The target is a DUF3783 domain-containing protein from Eubacteriales.

Target sequence: MSNNKLMLIYGFEEKEKDFLDKIILELNLPSYKIIEKTMGNMTLRDIINGLKIETYNQYIPDEKVILFNNFSDEEVNAAVKAIRSNKELKPILAVVTPTSINWEFHTLLEHLLEERKQAQKYIKQKNK

Starting nanobody, numbered sequentially along the chain: EVQLVESGGGLVQPGGSLTLSCAASGFTFSDFSMAWYRQAPGKKRELVAGIFPDGDTFYMDSVKGRFTISRDNAKNSVYLQMNSLRAEDTAVYYCARFMIDQGDYIGFLHWGQGTLVTVSS

Predicted structure:
Amino acid sequence: MSNNKLMLIYGFEEKEKDFLDKIILELNLPSYKIIEKTMGNMTLRDIINGLKIETYNQYIPDEKVILFNNFSDEEVNAAVKAIRSNKELKPILAVVTPTSINWEFHTLLEHLLEERKQAQKYIKQKNK
Amino acid sequence: EVQLVESGGGLVQPGGSLTLSCAASGFTFSDFSMAWYRQAPGKKRELVAGIFPDGDTFYMDSVKGRFTISRDNAKNSVYLQMNSLRAEDTAVYYCARFMIDQGDYIGFLHWGQGTLVTVSS
Repeated sequence: MSNNKLMLIYGFEEKEKDFLDKIILELNLPSYKIIEKTMGNMTLRDIINGLKIETYNQYIPDEKVILFNNFSDEEVNAAVKAIRSNKELKPILAVVTPTSINWEFHTLLEHLLEERKQAQKYIKQKNK
Repeated sequence: EVQLVESGGGLVQPGGSLTLSCAASGFTFSDFSMAWYRQAPGKKRELVAGIFPDGDTFYMDSVKGRFTISRDNAKNSVYLQMNSLRAEDTAVYYCARFMIDQGDYIGFLHWGQGTLVTVSS
């Protein structure tokens, strides 16, 4: 299975997806796949490869996430700048790595949320 | 391509010291915040220490006073000096880069494969 260039998104509302679609067109980015709440026990590898194994026994938080798969650093930087131009949309942004591609989405999301929580604590301390 | 390579892990006695290194390549190192994370088996990954592009640092409470993060922009490297090691410091340690924009955490854009630190008698 190829390690294709794509984005994975989770938790976006329709008008937020409309905004992202404009960014994709403007920057000539690859399309995204949507991670649904029922996909929390799927690994990122299976999601990227297009498998759909629905599970209903895992709570998945209402958060917004974009995962970049196989993007160059230049592409990630351009995408991040464009996404952040919308001051009301603050998704967690991360890349898929050789380690995280084997994680179930719910596990990855829990790590990202804790990391954001910890980082925001220290950002507040720095600004004091 | 972005690469982050951790090294310096090993077996150490309680009270001992270890220095971890992370060699970075594939990006403009001096523009990014860098961090060390750790994950013990069966536990969540936790943020240990971070260093901003301007050199300011932060630490989780349990390592404050014992660990020191530093960076060498000429060598594209970040370090973690770990002193007064305890059994609860046993974990795989990961180097990561992240961005903060306009006072907001943007995300963990890349992290390495990790280096194992074992603190045991």

All structures and binding effects described here are computed predictions, not measurements.

The first nanobody mutant is F58Y/D101V, and its predicted affinity is higher. Binder D101 only grazes target R84, whereas valine lies against N77, V80 and K81. Nearby, binder M99 gains contacts with target D73 and V76, and binder Q102 with K81. Either ring at position 58 meets target Y122. Better packing of the CDR3 loop is a plausible cause, although the mutations are not tested separately. This mutant becomes the parent sequence.

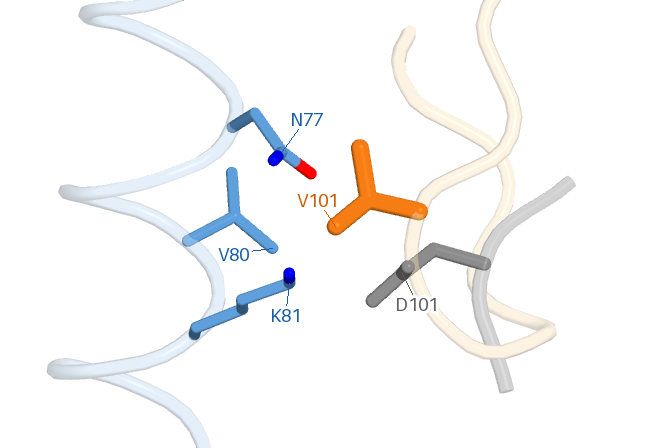
D101V is shown with the old side chain in gray, the new one in orange, and target N77, V80 and K81 in blue. Here and below, any dashes link polar atoms that lie close in one sampled model; some don't hold up in repeat predictions, and the text doesn't count them.

With F52Y/G107F, predicted affinity falls. Binder G107 forms backbone-to-backbone hydrogen bonds with target strand residues L93 and V95, which phenylalanine scarcely reaches. At position 52, tyrosine keeps the contact with target Y122 but loses K126. A bulky side chain at 107 may fit poorly where the two backbones meet.

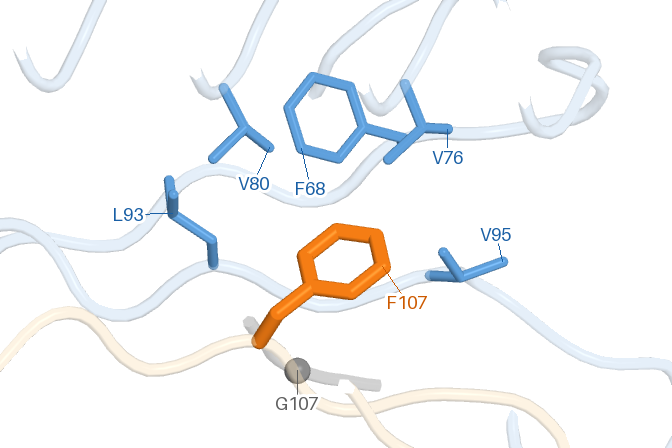
G107F is shown with target V76, V80, L93 and V95.

S33V/M99R is disfavored by the calculation. Arginine turns methionine's packing against target D73 into a salt bridge and still touches V76, while neither residue at binder position 33 contacts the target consistently. These contacts do not explain the loss.

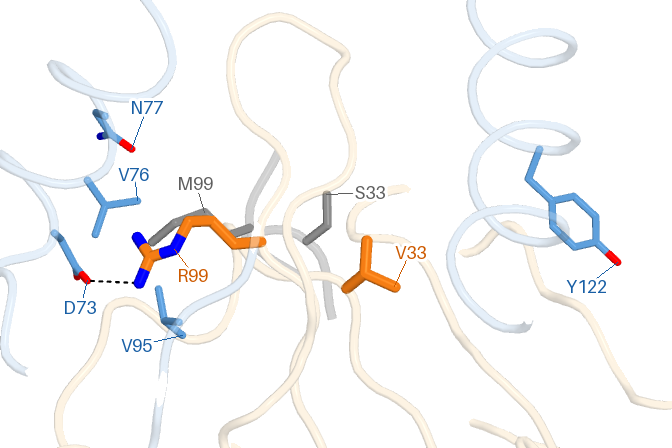
S33V/M99R appears with target D73, V76, N77 and Y122.

I106F/G107Y gives a predicted loss. Binder I106 sits on a hydrophobic patch formed by target V80, L93 and A94; phenylalanine leaves it for A119. Tyrosine at 107 touches target A94 but lacks glycine's backbone bonds to L93 and V95. Together, the two rings appear too large to preserve the loop's fit along the strand.

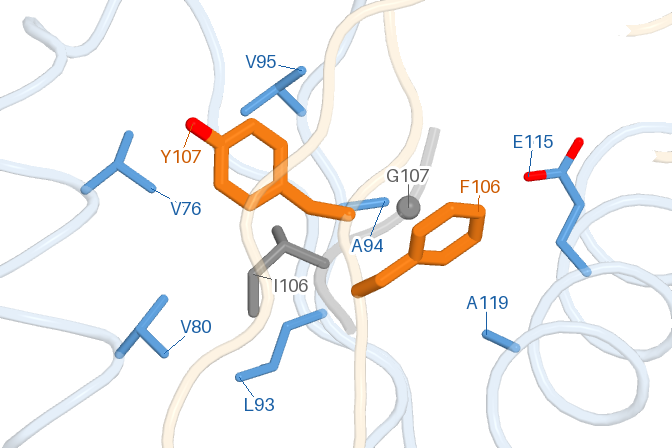
I106F/G107Y is drawn with target V80, L93, A94, V95 and A119.

For V101H/D104Y, predicted affinity is lower. Histidine retains target V80 and K81 but loses N77. Tyrosine lies against target R84 and K90, yet has no charge to replace aspartate's salt bridge with R84. Binder M99 and Q102 also lose their packing, so the cost may be spread across the loop.

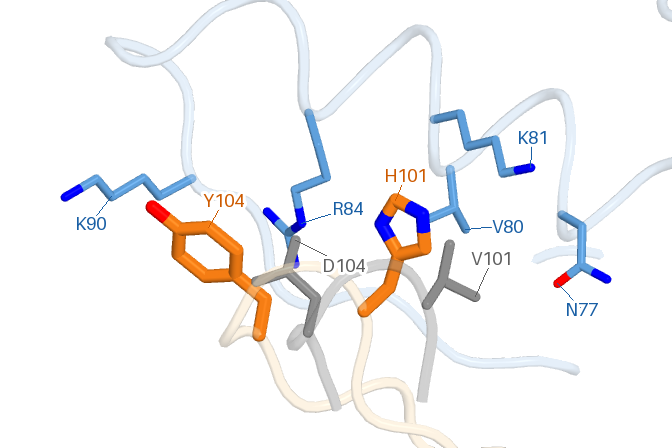
V101H/D104Y is shown with target N77, V80, K81, R84 and K90.

Y105P/F108L leaves predicted affinity about the same. Proline gives up tyrosine's hydrogen bond to target E115 and its packing along that helix, instead touching I123 and bonding to R84 through its backbone. Leucine keeps much of phenylalanine's hydrophobic contact with target W103, L108 and L112. Target R84 loses its salt bridge to binder D104 but gains a bond to the backbone of binder V101. These exchanges seem to cancel, and the parent sequence is retained.

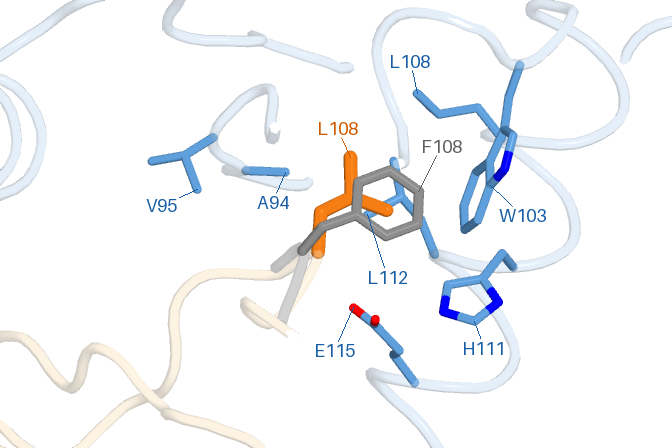
Binder F108L is shown with target W103, L108, H111, L112 and E115.

The calculation is also roughly indifferent to Q102G/F108N, which is not carried forward. Glycine loses glutamine's contact with target K81, and asparagine trades the ring's extensive packing for a backbone hydrogen bond to target E115. The contacts do not show why so much packing can be spared.

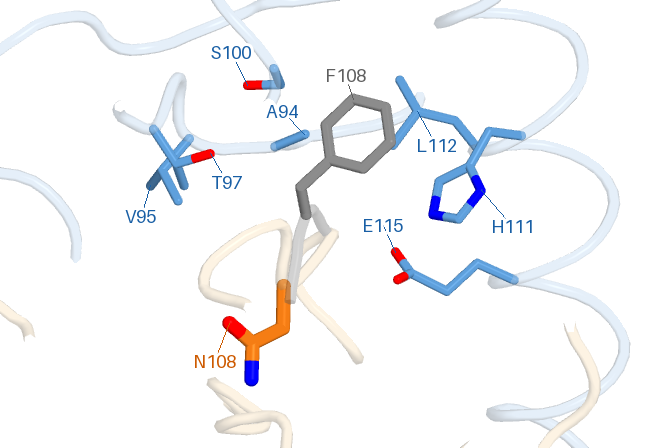
F108N appears with target H111, L112 and E115.

Predicted affinity falls with M34R/L109H. Histidine keeps leucine's contact with target E115 and adds hydrogen bonds to E115 and T97. However, binder M99 loses target D73 and V76, and binder V101 loses N77. Position 34 makes no lasting target contact in either form. It usually points into a nanobody's core, where a charged arginine could disturb the fold.

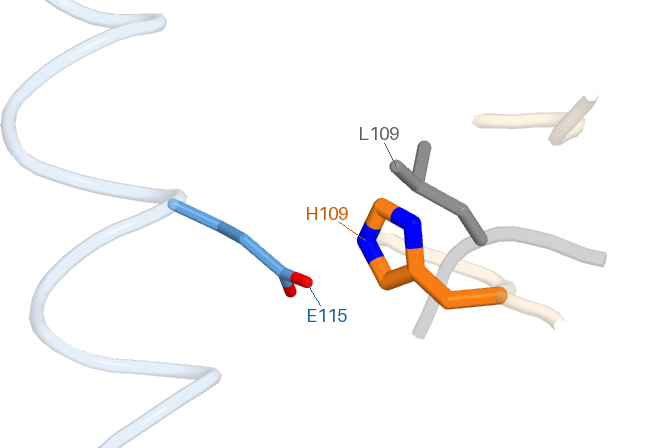
L109H is drawn beside target E115.

The calculation disfavors D54Q/F108I. Neutral glutamine loses aspartate's salt bridge to target K126, and binder D56 loses its bridge to the same lysine. Isoleucine retains only target E115 among phenylalanine's partners. Since the F108N mutant tolerates a similar loss of packing, the broken charge pairs are the likelier cause.

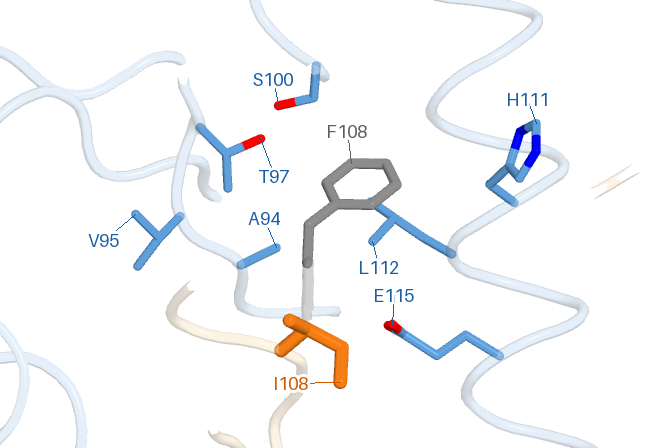
F108I is shown with target H111, L112 and E115.

D54E/Y105R brings a large predicted loss. In the parent sequence, binder D54 pairs with target K126, while binder Y105 hydrogen-bonds to target E115 and rests against R116 and A119. The mutant cannot be placed reliably on the target, so its contacts offer no explanation.

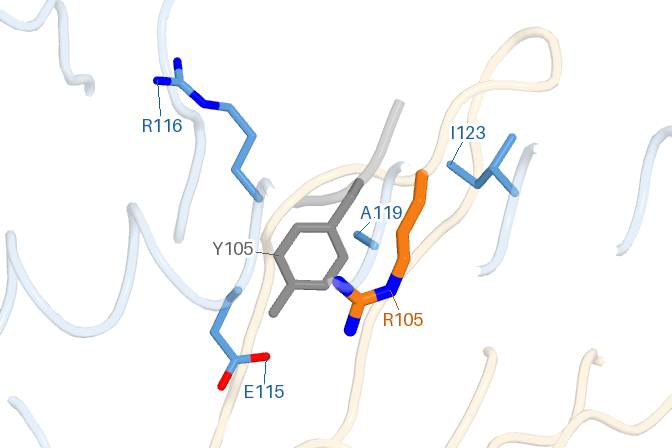
Y105R is drawn with target E115, R116, A119 and I123.

With M99R/D104E, predicted affinity rises. Arginine takes over the salt bridge to target D73 from binder R97, keeps methionine's contact with V76, and reaches V95. Glutamate, one methylene longer than aspartate, preserves the salt bridge to target R84. Because M99R also occurs in the disfavored S33V/M99R, the accompanying mutation evidently matters, and the new charge pair alone cannot take the credit. Both mutations enter the parent sequence.

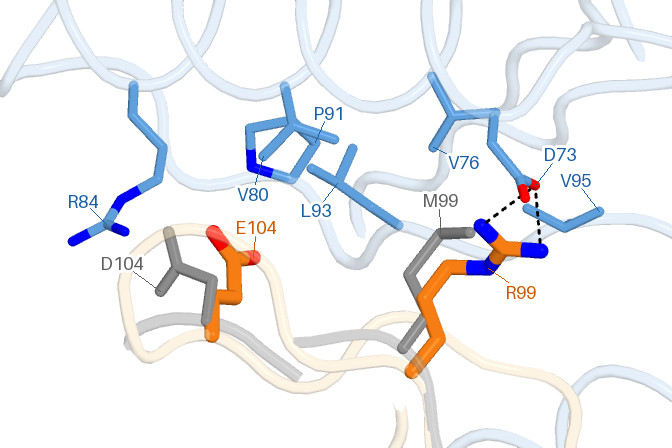
M99R/D104E appears with target D73, V76, R84 and V95.

Predicted affinity is far lower for G107L/F108Y. Leucine keeps glycine's backbone bonds and touches target L112 and E115. Tyrosine, however, contacts only target V95, losing phenylalanine's backbone bond there and its packing around target W103, L108 and L112. The salt bridge to target D73 reverts from binder R99 to R97. Added bulk at 107, the new hydroxyl at 108, or both may displace the ring.

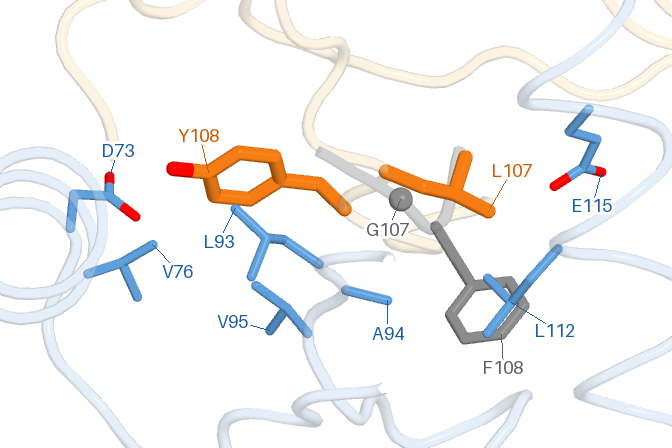
G107L/F108Y is shown with target D73, L93, V95, L112 and E115.

I51V/D54W is strongly disfavored by the calculation. Valine lacks the backbone hydrogen bond that binder I51 makes to target Y122, and tryptophan only brushes target K126, where aspartate forms a salt bridge. Binder Y58 and F98 also lose contacts along this helix. As with D54Q, removing the negative charge probably contributes.

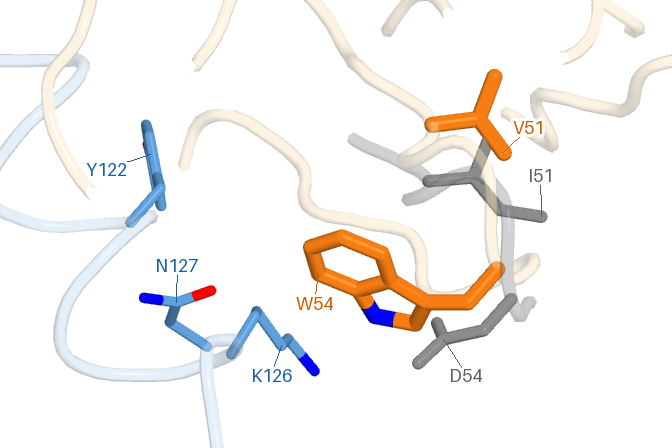
I51V/D54W is drawn with target Y122, K126 and N127.

F98L/V101Q yields a predicted gain. Glutamine keeps valine's packing against target N77 and V80, adds a hydrogen bond to the N77 backbone, and bonds to R84 through its own backbone. Binder R99 also gains a hydrogen bond to N77 while losing V95. Leucine at 98 keeps target Y122 but gives up A119. The added polar bonds may outweigh the lost packing, and both mutations join the parent sequence.

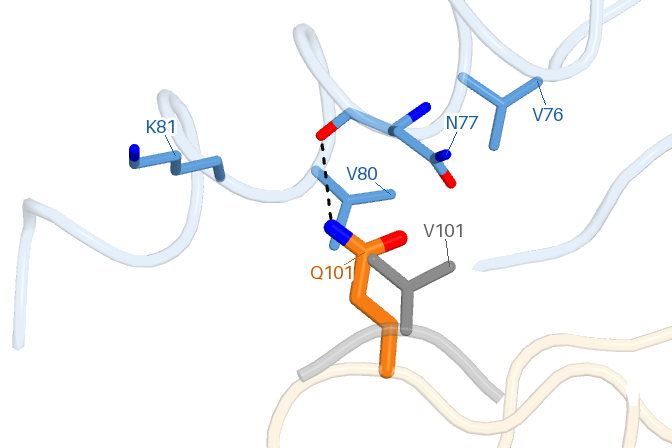
V101Q appears with target V76, N77, V80 and K81.

For Y58R/Y105R, predicted affinity falls sharply. Binder Y58 lies against target K121, Y122 and Q125; arginine keeps only Y122 of these and brings its positive charge close to K124. Arginine at 105 forms a salt bridge with target E115, but binder F108 and L109 lose their backbone bonds to target V95 and E115, respectively. Charge repulsion and a shifted loop could both contribute.

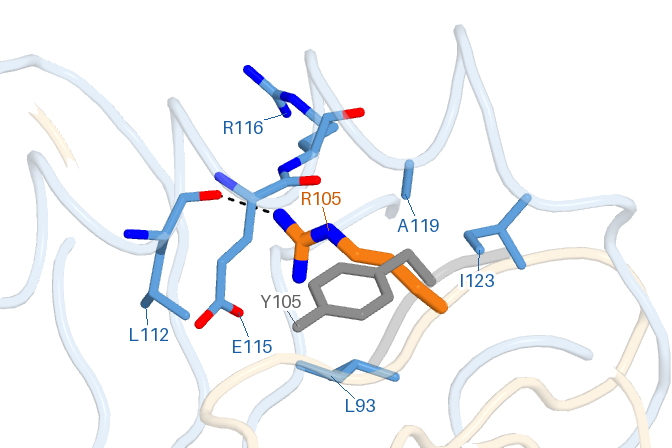
Y105R is shown with target L112, E115, R116 and A119.

E104G/F108L has lower predicted affinity than the parent sequence. Glycine replaces glutamate's packing against target R84 with a backbone hydrogen bond. Leucine keeps the bond to target V95 and the main hydrophobic contacts, but loses A94, S100 and E115. Since F108L is tolerated alongside Y105P, the missing side chain and added flexibility at 104 are reasonable suspects.

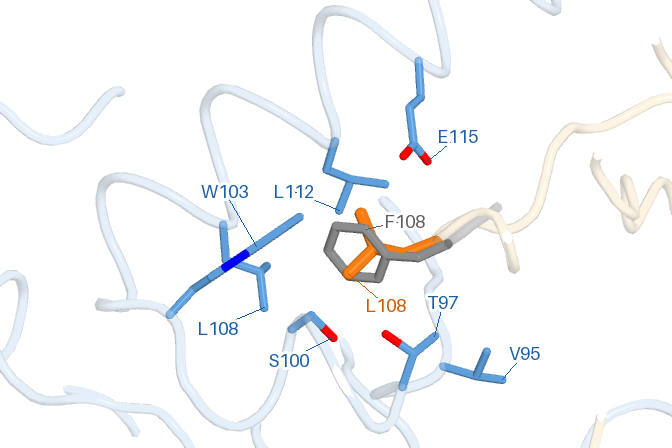
Binder F108L is drawn with target V95, W103, L108, L112 and E115.

The best design carries F58Y/F98L/M99R/D101Q/D104E, and its predicted affinity is far higher than that of the starting nanobody, with a confidently modelled interface.

Final sequence: EVQLVESGGGLVQPGGSLTLSCAASGFTFSDFSMAWYRQAPGKKRELVAGIFPDGDTYYMDSVKGRFTISRDNAKNSVYLQMNSLRAEDTAVYYCARLRIQQGEYIGFLHWGQGTLVTVSS

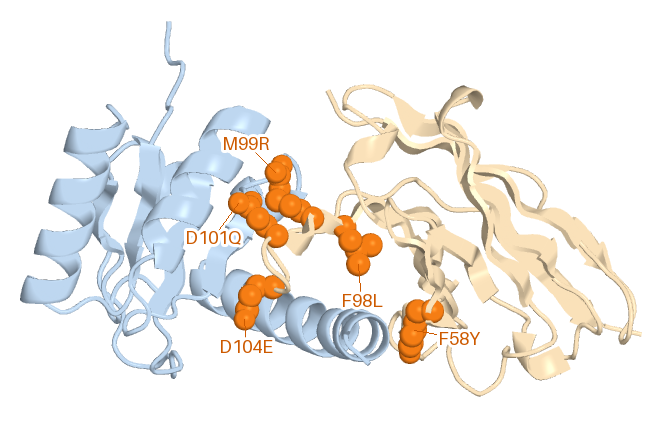
The final complex is shown with the target in pale blue, the binder in pale orange, and side chains that differ from the start as orange spheres.

Against this target, the predictions favor a CDR3 that pairs its backbone with the strand at target L93 and V95. That suggests keeping glycine at binder position 107, since every mutant with a larger residue there is disfavored, and isoleucine at 106 for the adjoining hydrophobic patch. Binder F108 covers target W103, L108 and L112, although some mutants tolerate smaller residues there. Earlier in the loop, the favored combination places binder R99 at target D73, Q101 at N77 and V80, and an acidic residue at 104 beside R84.

Along the target's last helix, the predictions favor binder Y105 at E115, uncharged packing residues at binder positions 52, 58 and 98 around Y122, and binder D54 and D56 beside K126. They disfavor the mutants that replace D54, put arginine at 105, or bring a positive charge to 58 near the target's lysines. Because all mutations come in pairs, these preferences describe combinations more securely than single residues.